The target is a glutaredoxin domain-containing protein from Blepharisma stoltei.

Target sequence: MGCYCSGEDRHSDFHGCVNPFVQVVNDQIKEYDVIIYSKSKDEKSFEAKNLLRKYSIAFEYFELDKLNDDNQVHCVLVELTEKRHPPYIFINGKFWGGIVELQKGLESGEIKALLA

Starting nanobody, numbered sequentially along the chain: EVQLLESGGGLVQAGDSLRLSCAASGRTSSIYAMGWFRQAPGKEREFVAAIIWSDDSTYYADSVKGRFTISRDNAKNTVYLQMNSLKPEDTAIYYCAAPRGKKSGLIGLASKYDYWGQGTQVTVSS

All structures and binding effects here are predictions drawn from computed models, not measurements.

## Mutant 1: K102->L + G105->R + L106->K

In the binder's CDR3, K102 grazed target E31 and Y32, G105 hydrogen-bonded backbone to backbone with target A58, and L106 lay against target I57, L115 and A116. Carrying these substitutions, the binder was predicted to bind far more weakly than the starting design, which remained the reference. No reliable pose emerged. Crowding at 105 or a charge on a hydrophobic patch could be responsible.

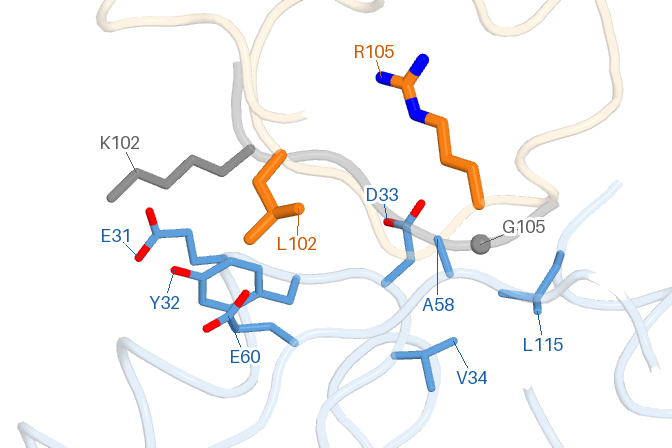
K102->L and G105->R overlaid on the earlier pose near target E31, Y32 and A58, with old side chains gray, new ones orange and target residues blue. Only one of the repeated predictions is pictured each time, with dashes for its possible hydrogen bonds; a bond that most other predictions lack is treated as absent in the text.

## Mutant 2: S54->G + D55->T

In CDR2, binder S54 hydrogen-bonded to target E60, and binder D55 rested against target Y61. For this mutant, predicted binding deteriorated. The model could not place it with confidence. Losing the serine hydroxyl may have mattered, though neither substitution was tested alone.

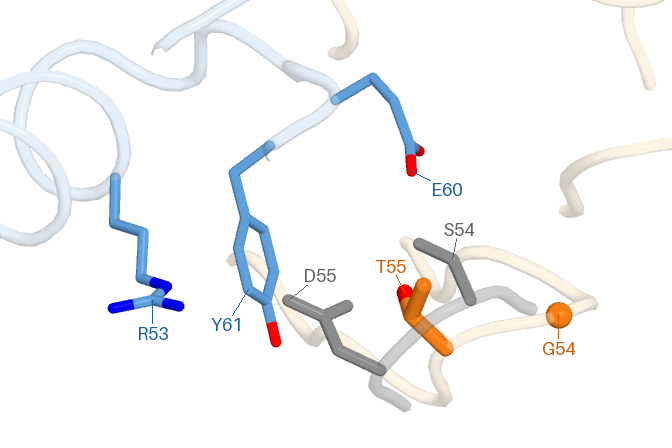
S54->G and D55->T beside target R53, E60 and Y61.

## Mutant 3: Y32->P + G105->L + I107->E

Binder Y32, in CDR1, only brushed target F59 and E60. Binder G105 and I107 made backbone hydrogen bonds to target A58 and S56 respectively, and I107 also leaned on both residues. With these substitutions, computed affinity fell sharply, and the pose was uncertain. Added bulk and charge may have disrupted the backbone pairing, or proline may have distorted CDR1.

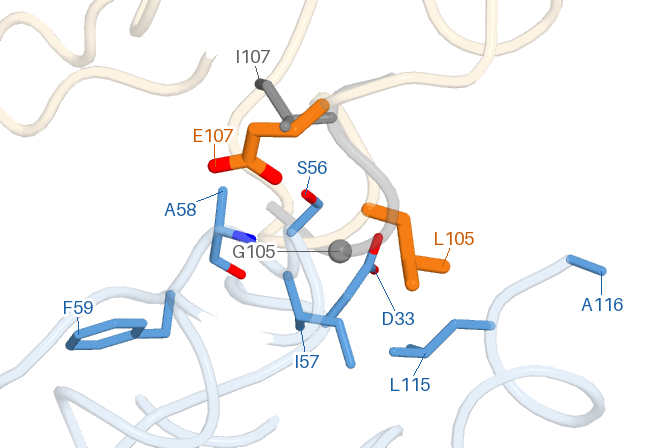
G105->L and I107->E overlaid on the earlier pose near target S56, I57 and A58.

## Mutant 4: Y59->F

Binder Y59, in CDR2, lay across target R53, S56 and I57. Relative to the reference, Y59->F seemed to disfavor complex formation in the model, and it gave no dependable pose. Phenylalanine lacks only the hydroxyl, which suggests that this group mattered, although the starting contacts did not show why.

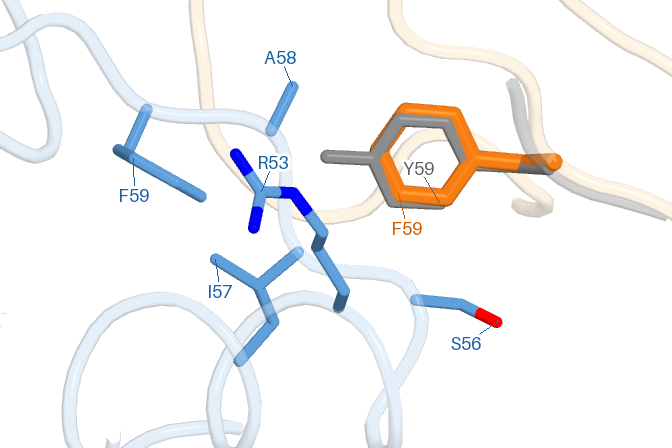
Y59->F with target R53, S56 and I57.

## Mutant 5: G105->Y

Binder G105 met the target through its backbone hydrogen bond to A58. The predicted effect of G105->Y on binding was strongly negative. No convincing complex formed. Glycine lets two backbones approach closely and can adopt angles that other residues resist, so tyrosine probably either did not fit or bent the loop.

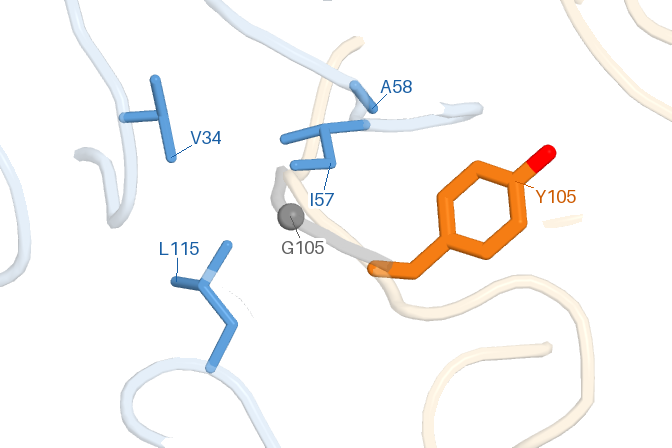
G105->Y among target V34, I57, A58 and L115.

## Mutant 6: S57->K + G105->R + L106->K

Binder S57, in CDR2, skimmed target R53, while binder G105 paired with target A58 and binder L106 covered target I57, L115 and A116. With the three substitutions, the modelled interaction was weaker than the reference's. The pose was again unresolved. Besides sacrificing the glycine, this mutant put positive charges near target R53 and the hydrophobic patch, and any of these changes could have hurt.

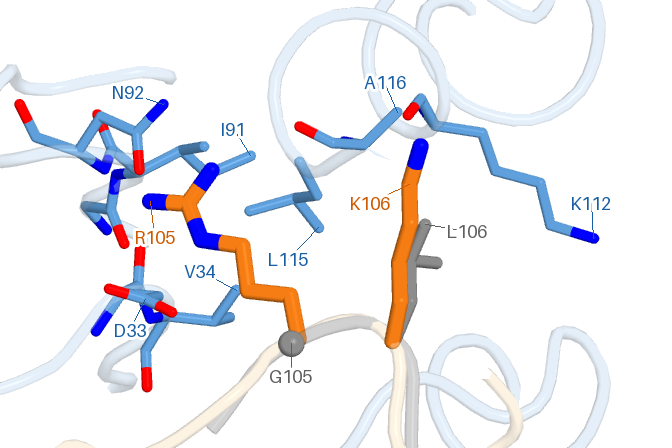
G105->R and L106->K overlaid on the earlier pose near target D33, V34, L115 and A116.

## Mutant 7: Y32->Q + S57->T

Both old binder residues were marginal: Y32 grazed target F59 and E60, and S57 grazed target R53. For this pair, predicted binding improved greatly, and the mutant became the reference.

Binder Q32 made no lasting contact, while T57 settled against target R53. Binder I107 lost its contact with target A58, and binder K112 its hydrogen bond to the target L115 backbone. Threonine's extra methyl plausibly suited the aliphatic stem of arginine, but the contacts hardly explain so large a gain, and the credit belongs to the pair.

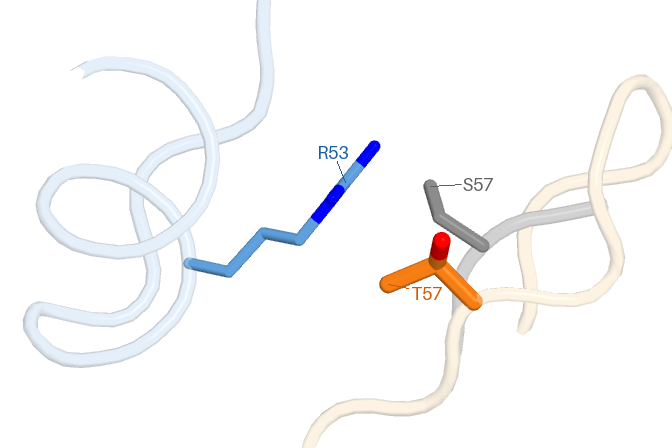
S57->T next to target R53.

## Mutant 8: S54->R

In the new reference, binder S54 no longer held a steady contact with the target. Once it was replaced by arginine, computed affinity rose, and this mutant took over as the reference. Binder R54 formed a salt bridge with target E60, hydrogen-bonded to the backbone of target Y61 and lay against that residue. Its length and positive charge likely let it engage an acidic strand that serine struggled to reach.

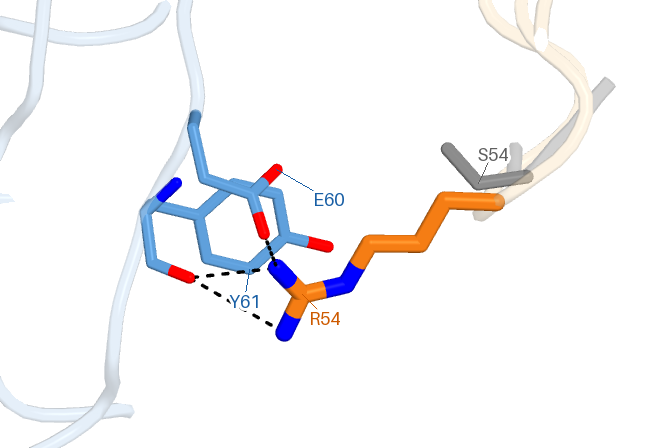
S54->R with target E60 and Y61.

## Mutant 9: G105->E

Binder G105 still paired with the backbone of target A58. Relative to the reference, G105->E was predicted to disfavor complex formation strongly, and no trustworthy pose was found. Repulsion from target D33 is possible, but tyrosine's similar result points to a more general need for glycine.

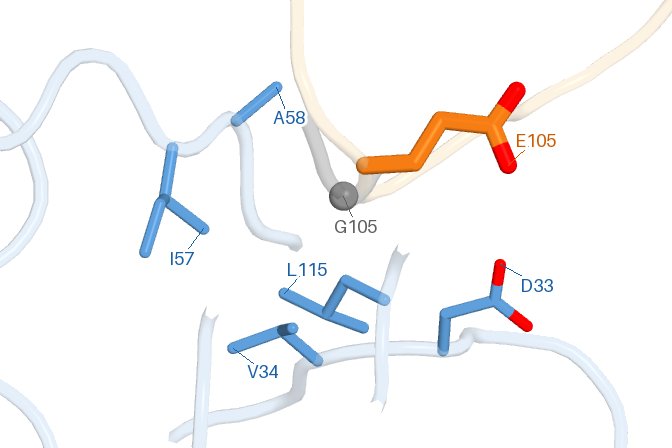
G105->E near target D33, V34 and A58.

## Mutant 10: S104->H + L106->Y

In CDR3, binder S104 hydrogen-bonded to the backbone of target D33 and touched target F59. Binder L106 sat against target K112, L115 and A116. The computed effect of the two substitutions was strongly negative.

Binder H104 contacted target A58 instead, with no bond to D33. Binder Y106 met target S56 and K112 but left L115 and A116. Two rings flanking the glycine may have been too bulky to preserve the fit.

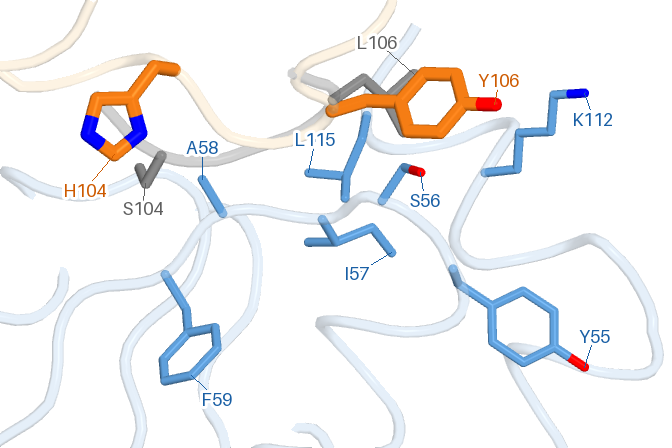
S104->H and L106->Y near target S56, A58, K112 and L115.

## Mutant 11: S104->F

This substitution changed binder S104 alone, with its links to target D33 and F59. Carrying S104->F, the binder roughly matched the reference in predicted strength, so the serine stayed.

Binder F104 touched target A58 and bonded to target D33 through its own backbone. Binder K102 gained a salt bridge with target E31, but binder I107 let go of target S56, and binder K112 lost a salt bridge with target D33. Gains and losses apparently cancelled. A ring at 104 was therefore tolerable, casting some suspicion on Y106 in the previous mutant.

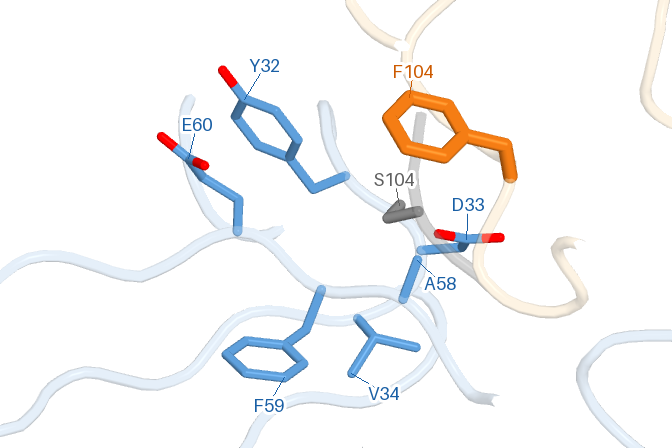
S104->F near target D33, A58 and F59.

## Mutant 12: G105->P

Proline replaced binder G105, the backbone partner of target A58. For this mutant, modelled binding deteriorated severely.

Binder P105 kept a backbone bond to A58 and added contacts with target D33, V34 and L115. However, the pose shifted: binder R54 lost its hold on target Y61, and binder D55 lost a salt bridge with target R53. Making room for a side chain in CDR3 seems to have cost contacts in CDR2.

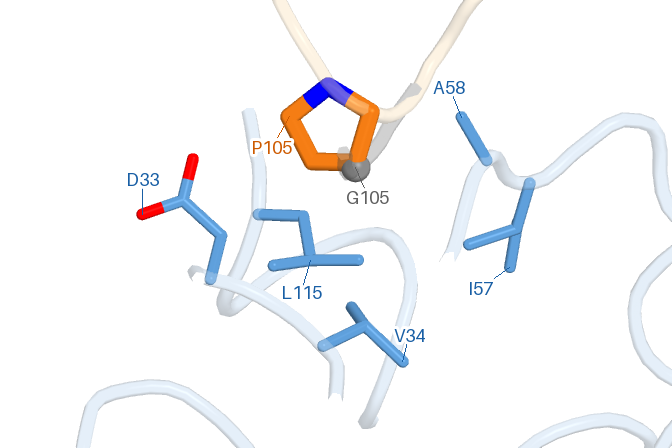
G105->P among target D33, V34, A58 and L115.

## Mutant 13: Y59->Q

Binder Y59 now covered target R53, S56, I57 and A58 and hydrogen-bonded to the I57 backbone. With glutamine in its place, predicted affinity fell steeply. Binder Q59 hydrogen-bonded to target S56 and the R53 backbone, but packed only against S56. Taken with Y59->F, this suggests that the site needs both a broad ring and a polar tip.

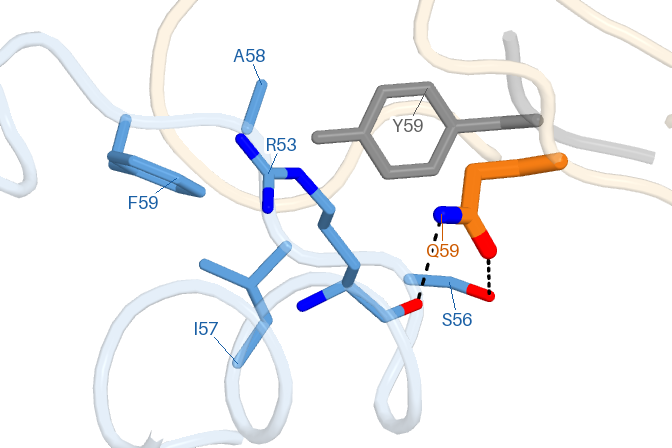
Y59->Q with target R53, S56, I57 and A58.

## Mutant 14: G105->E + I107->Y

Binder G105 and I107 made the backbone bonds to target A58 and S56, with I107 also resting on S56. Relative to the reference, the pair appeared to disfavor the modelled complex heavily, leaving no credible pose. G105->E had done much the same alone, so little can be inferred about tyrosine at 107.

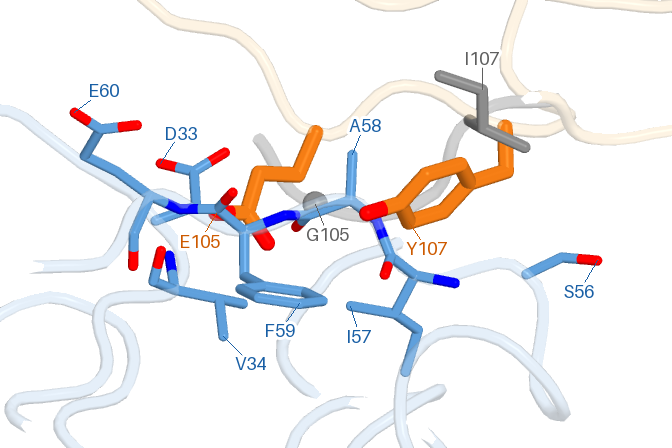
G105->E and I107->Y overlaid on the earlier pose near target D33, S56 and A58.

## Mutant 15: D55->N + T57->V + L106->I

Binder D55 formed a salt bridge with target R53, binder T57 leaned on that same arginine, and binder L106 touched target K112, L115 and A116. The predicted effect on binding was positive, and all three substitutions entered the reference.

The pose shifted. Binder N55 hydrogen-bonded to target E60 and rested on Y61, binder V57 contacted target R53 and F59, and binder I106 retained only target K112. Binder I52 gained a contact with target A58, and binder R54 now packed against target E60 and F62. Removing a negative charge near E60 and making position 57 more hydrophobic may both have helped, but no substitution was isolated.

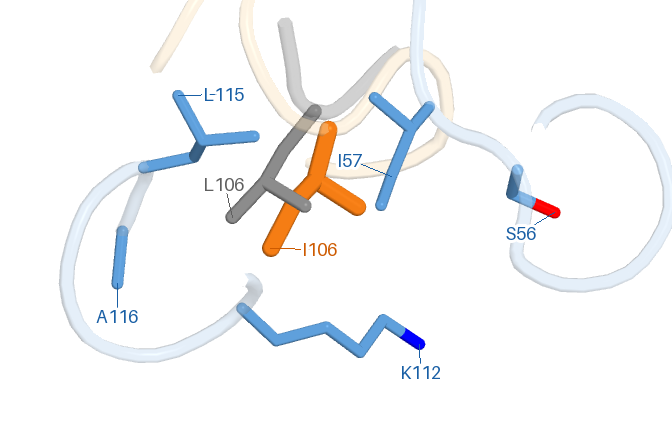
L106->I near target K112, L115 and A116.

## Mutant 16: N55->V

Binder N55 hydrogen-bonded to target E60 and lay against target Y61. Carrying N55->V, the binder was expected to bind about as well as the reference, which kept its asparagine. Binder V55 preserved the Y61 contact without the hydrogen bond, suggesting that this bond was dispensable.

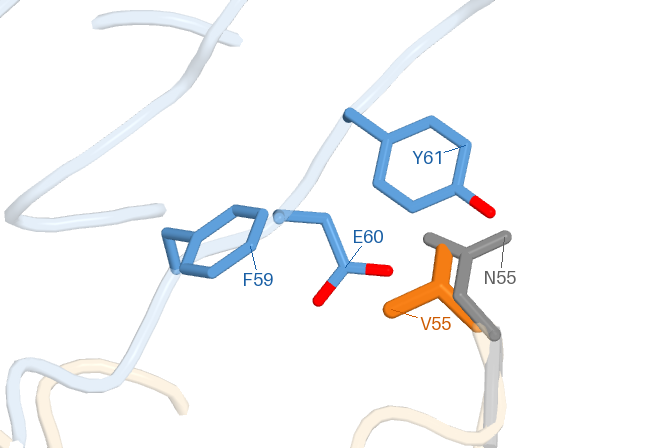
N55->V beside target E60 and Y61.

## Mutant 17: Y59->N

Binder Y59 still spanned target R53, S56 and I57 and bonded to the I57 backbone. For Y59->N, predicted binding deteriorated sharply, and the model settled on no clear pose. As with glutamine, an amide probably could not replace tyrosine's combination of surface and reach.

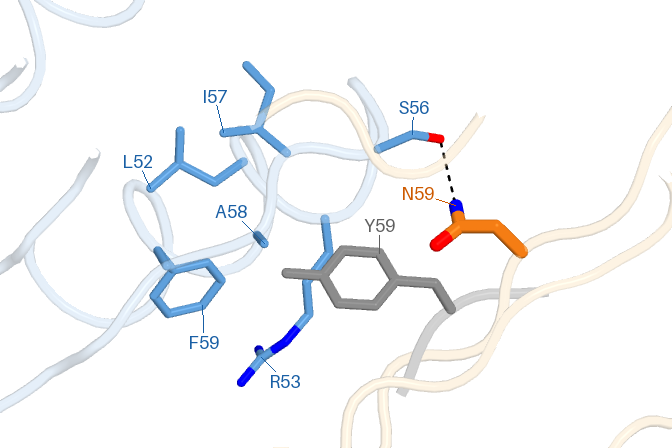
Y59->N near target R53, S56 and I57.

## Mutant 18: I52->V + N55->H

In CDR2, binder I52 touched target A58, while binder N55 engaged target E60 and Y61. With these substitutions, computed affinity dropped a long way.

The shorter V52 made no steady contact. Binder H55 hydrogen-bonded to target E60 and Y61, including the Y61 backbone, but binder R54 lost its own bond to that backbone. Binder K103 also lost its bond to the target K30 backbone. Lost packing at 52 or competition between H55 and R54 could have outweighed the new bonds.

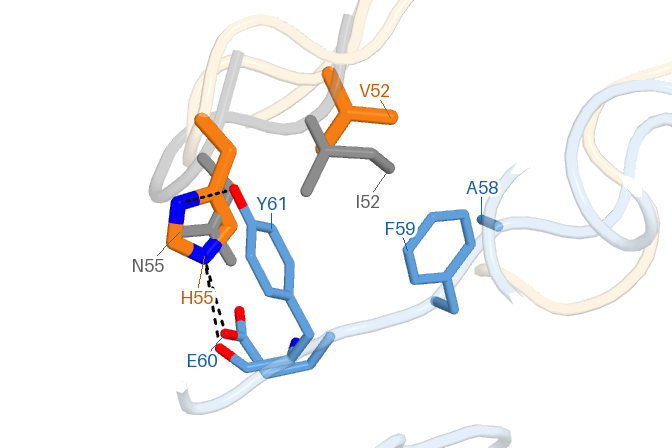
I52->V and N55->H near target A58, E60 and Y61.

## What the target wants

The best design was mutant 15, predicted to bind far better than the start and modelled with a confident interface. Altogether it carried Y32->Q + S54->R + D55->N + S57->V + L106->I.

Final sequence: EVQLLESGGGLVQAGDSLRLSCAASGRTSSIQAMGWFRQAPGKEREFVAAIIWRNDVTYYADSVKGRFTISRDNAKNTVYLQMNSLKPEDTAIYYCAAPRGKKSGIIGLASKYDYWGQGTQVTVSS

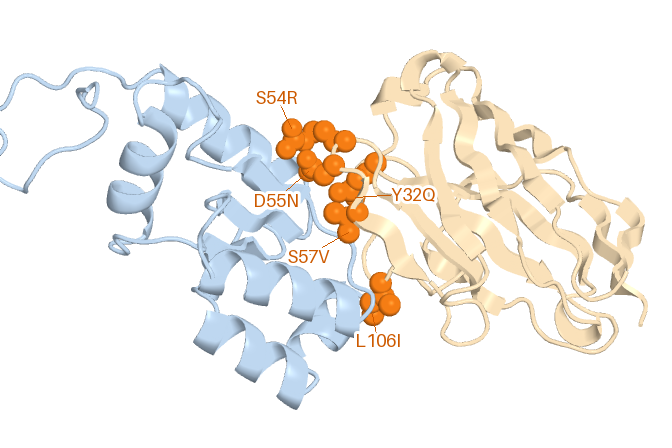
The final complex, with the target pale blue, the binder pale orange and the side chains that differ from the start as orange spheres.

The predictions favor a binder that grips the target's S56 to A58 loop through the backbones of G105 and I107, with Y59 lying across target R53, S56 and I57. They favor arginine at binder position 54, facing target E60, and a compact neutral residue at 55 against target Y61, where asparagine and valine served about equally.

The best model also had valine at binder position 57 against target R53 and F59, and isoleucines at 52 and 106 against target A58 and K112, though these positions were only changed in combination. At the edge, binder K102 and K103 met target K30 to D33, binder K112 held target L115 and A116, and position 104 tolerated serine or phenylalanine.

Above all, the predictions argue against replacing binder G105 or stripping Y59 of its ring or hydroxyl. More tentatively, they discourage charged or aromatic residues at 106 and a shorter side chain at 52.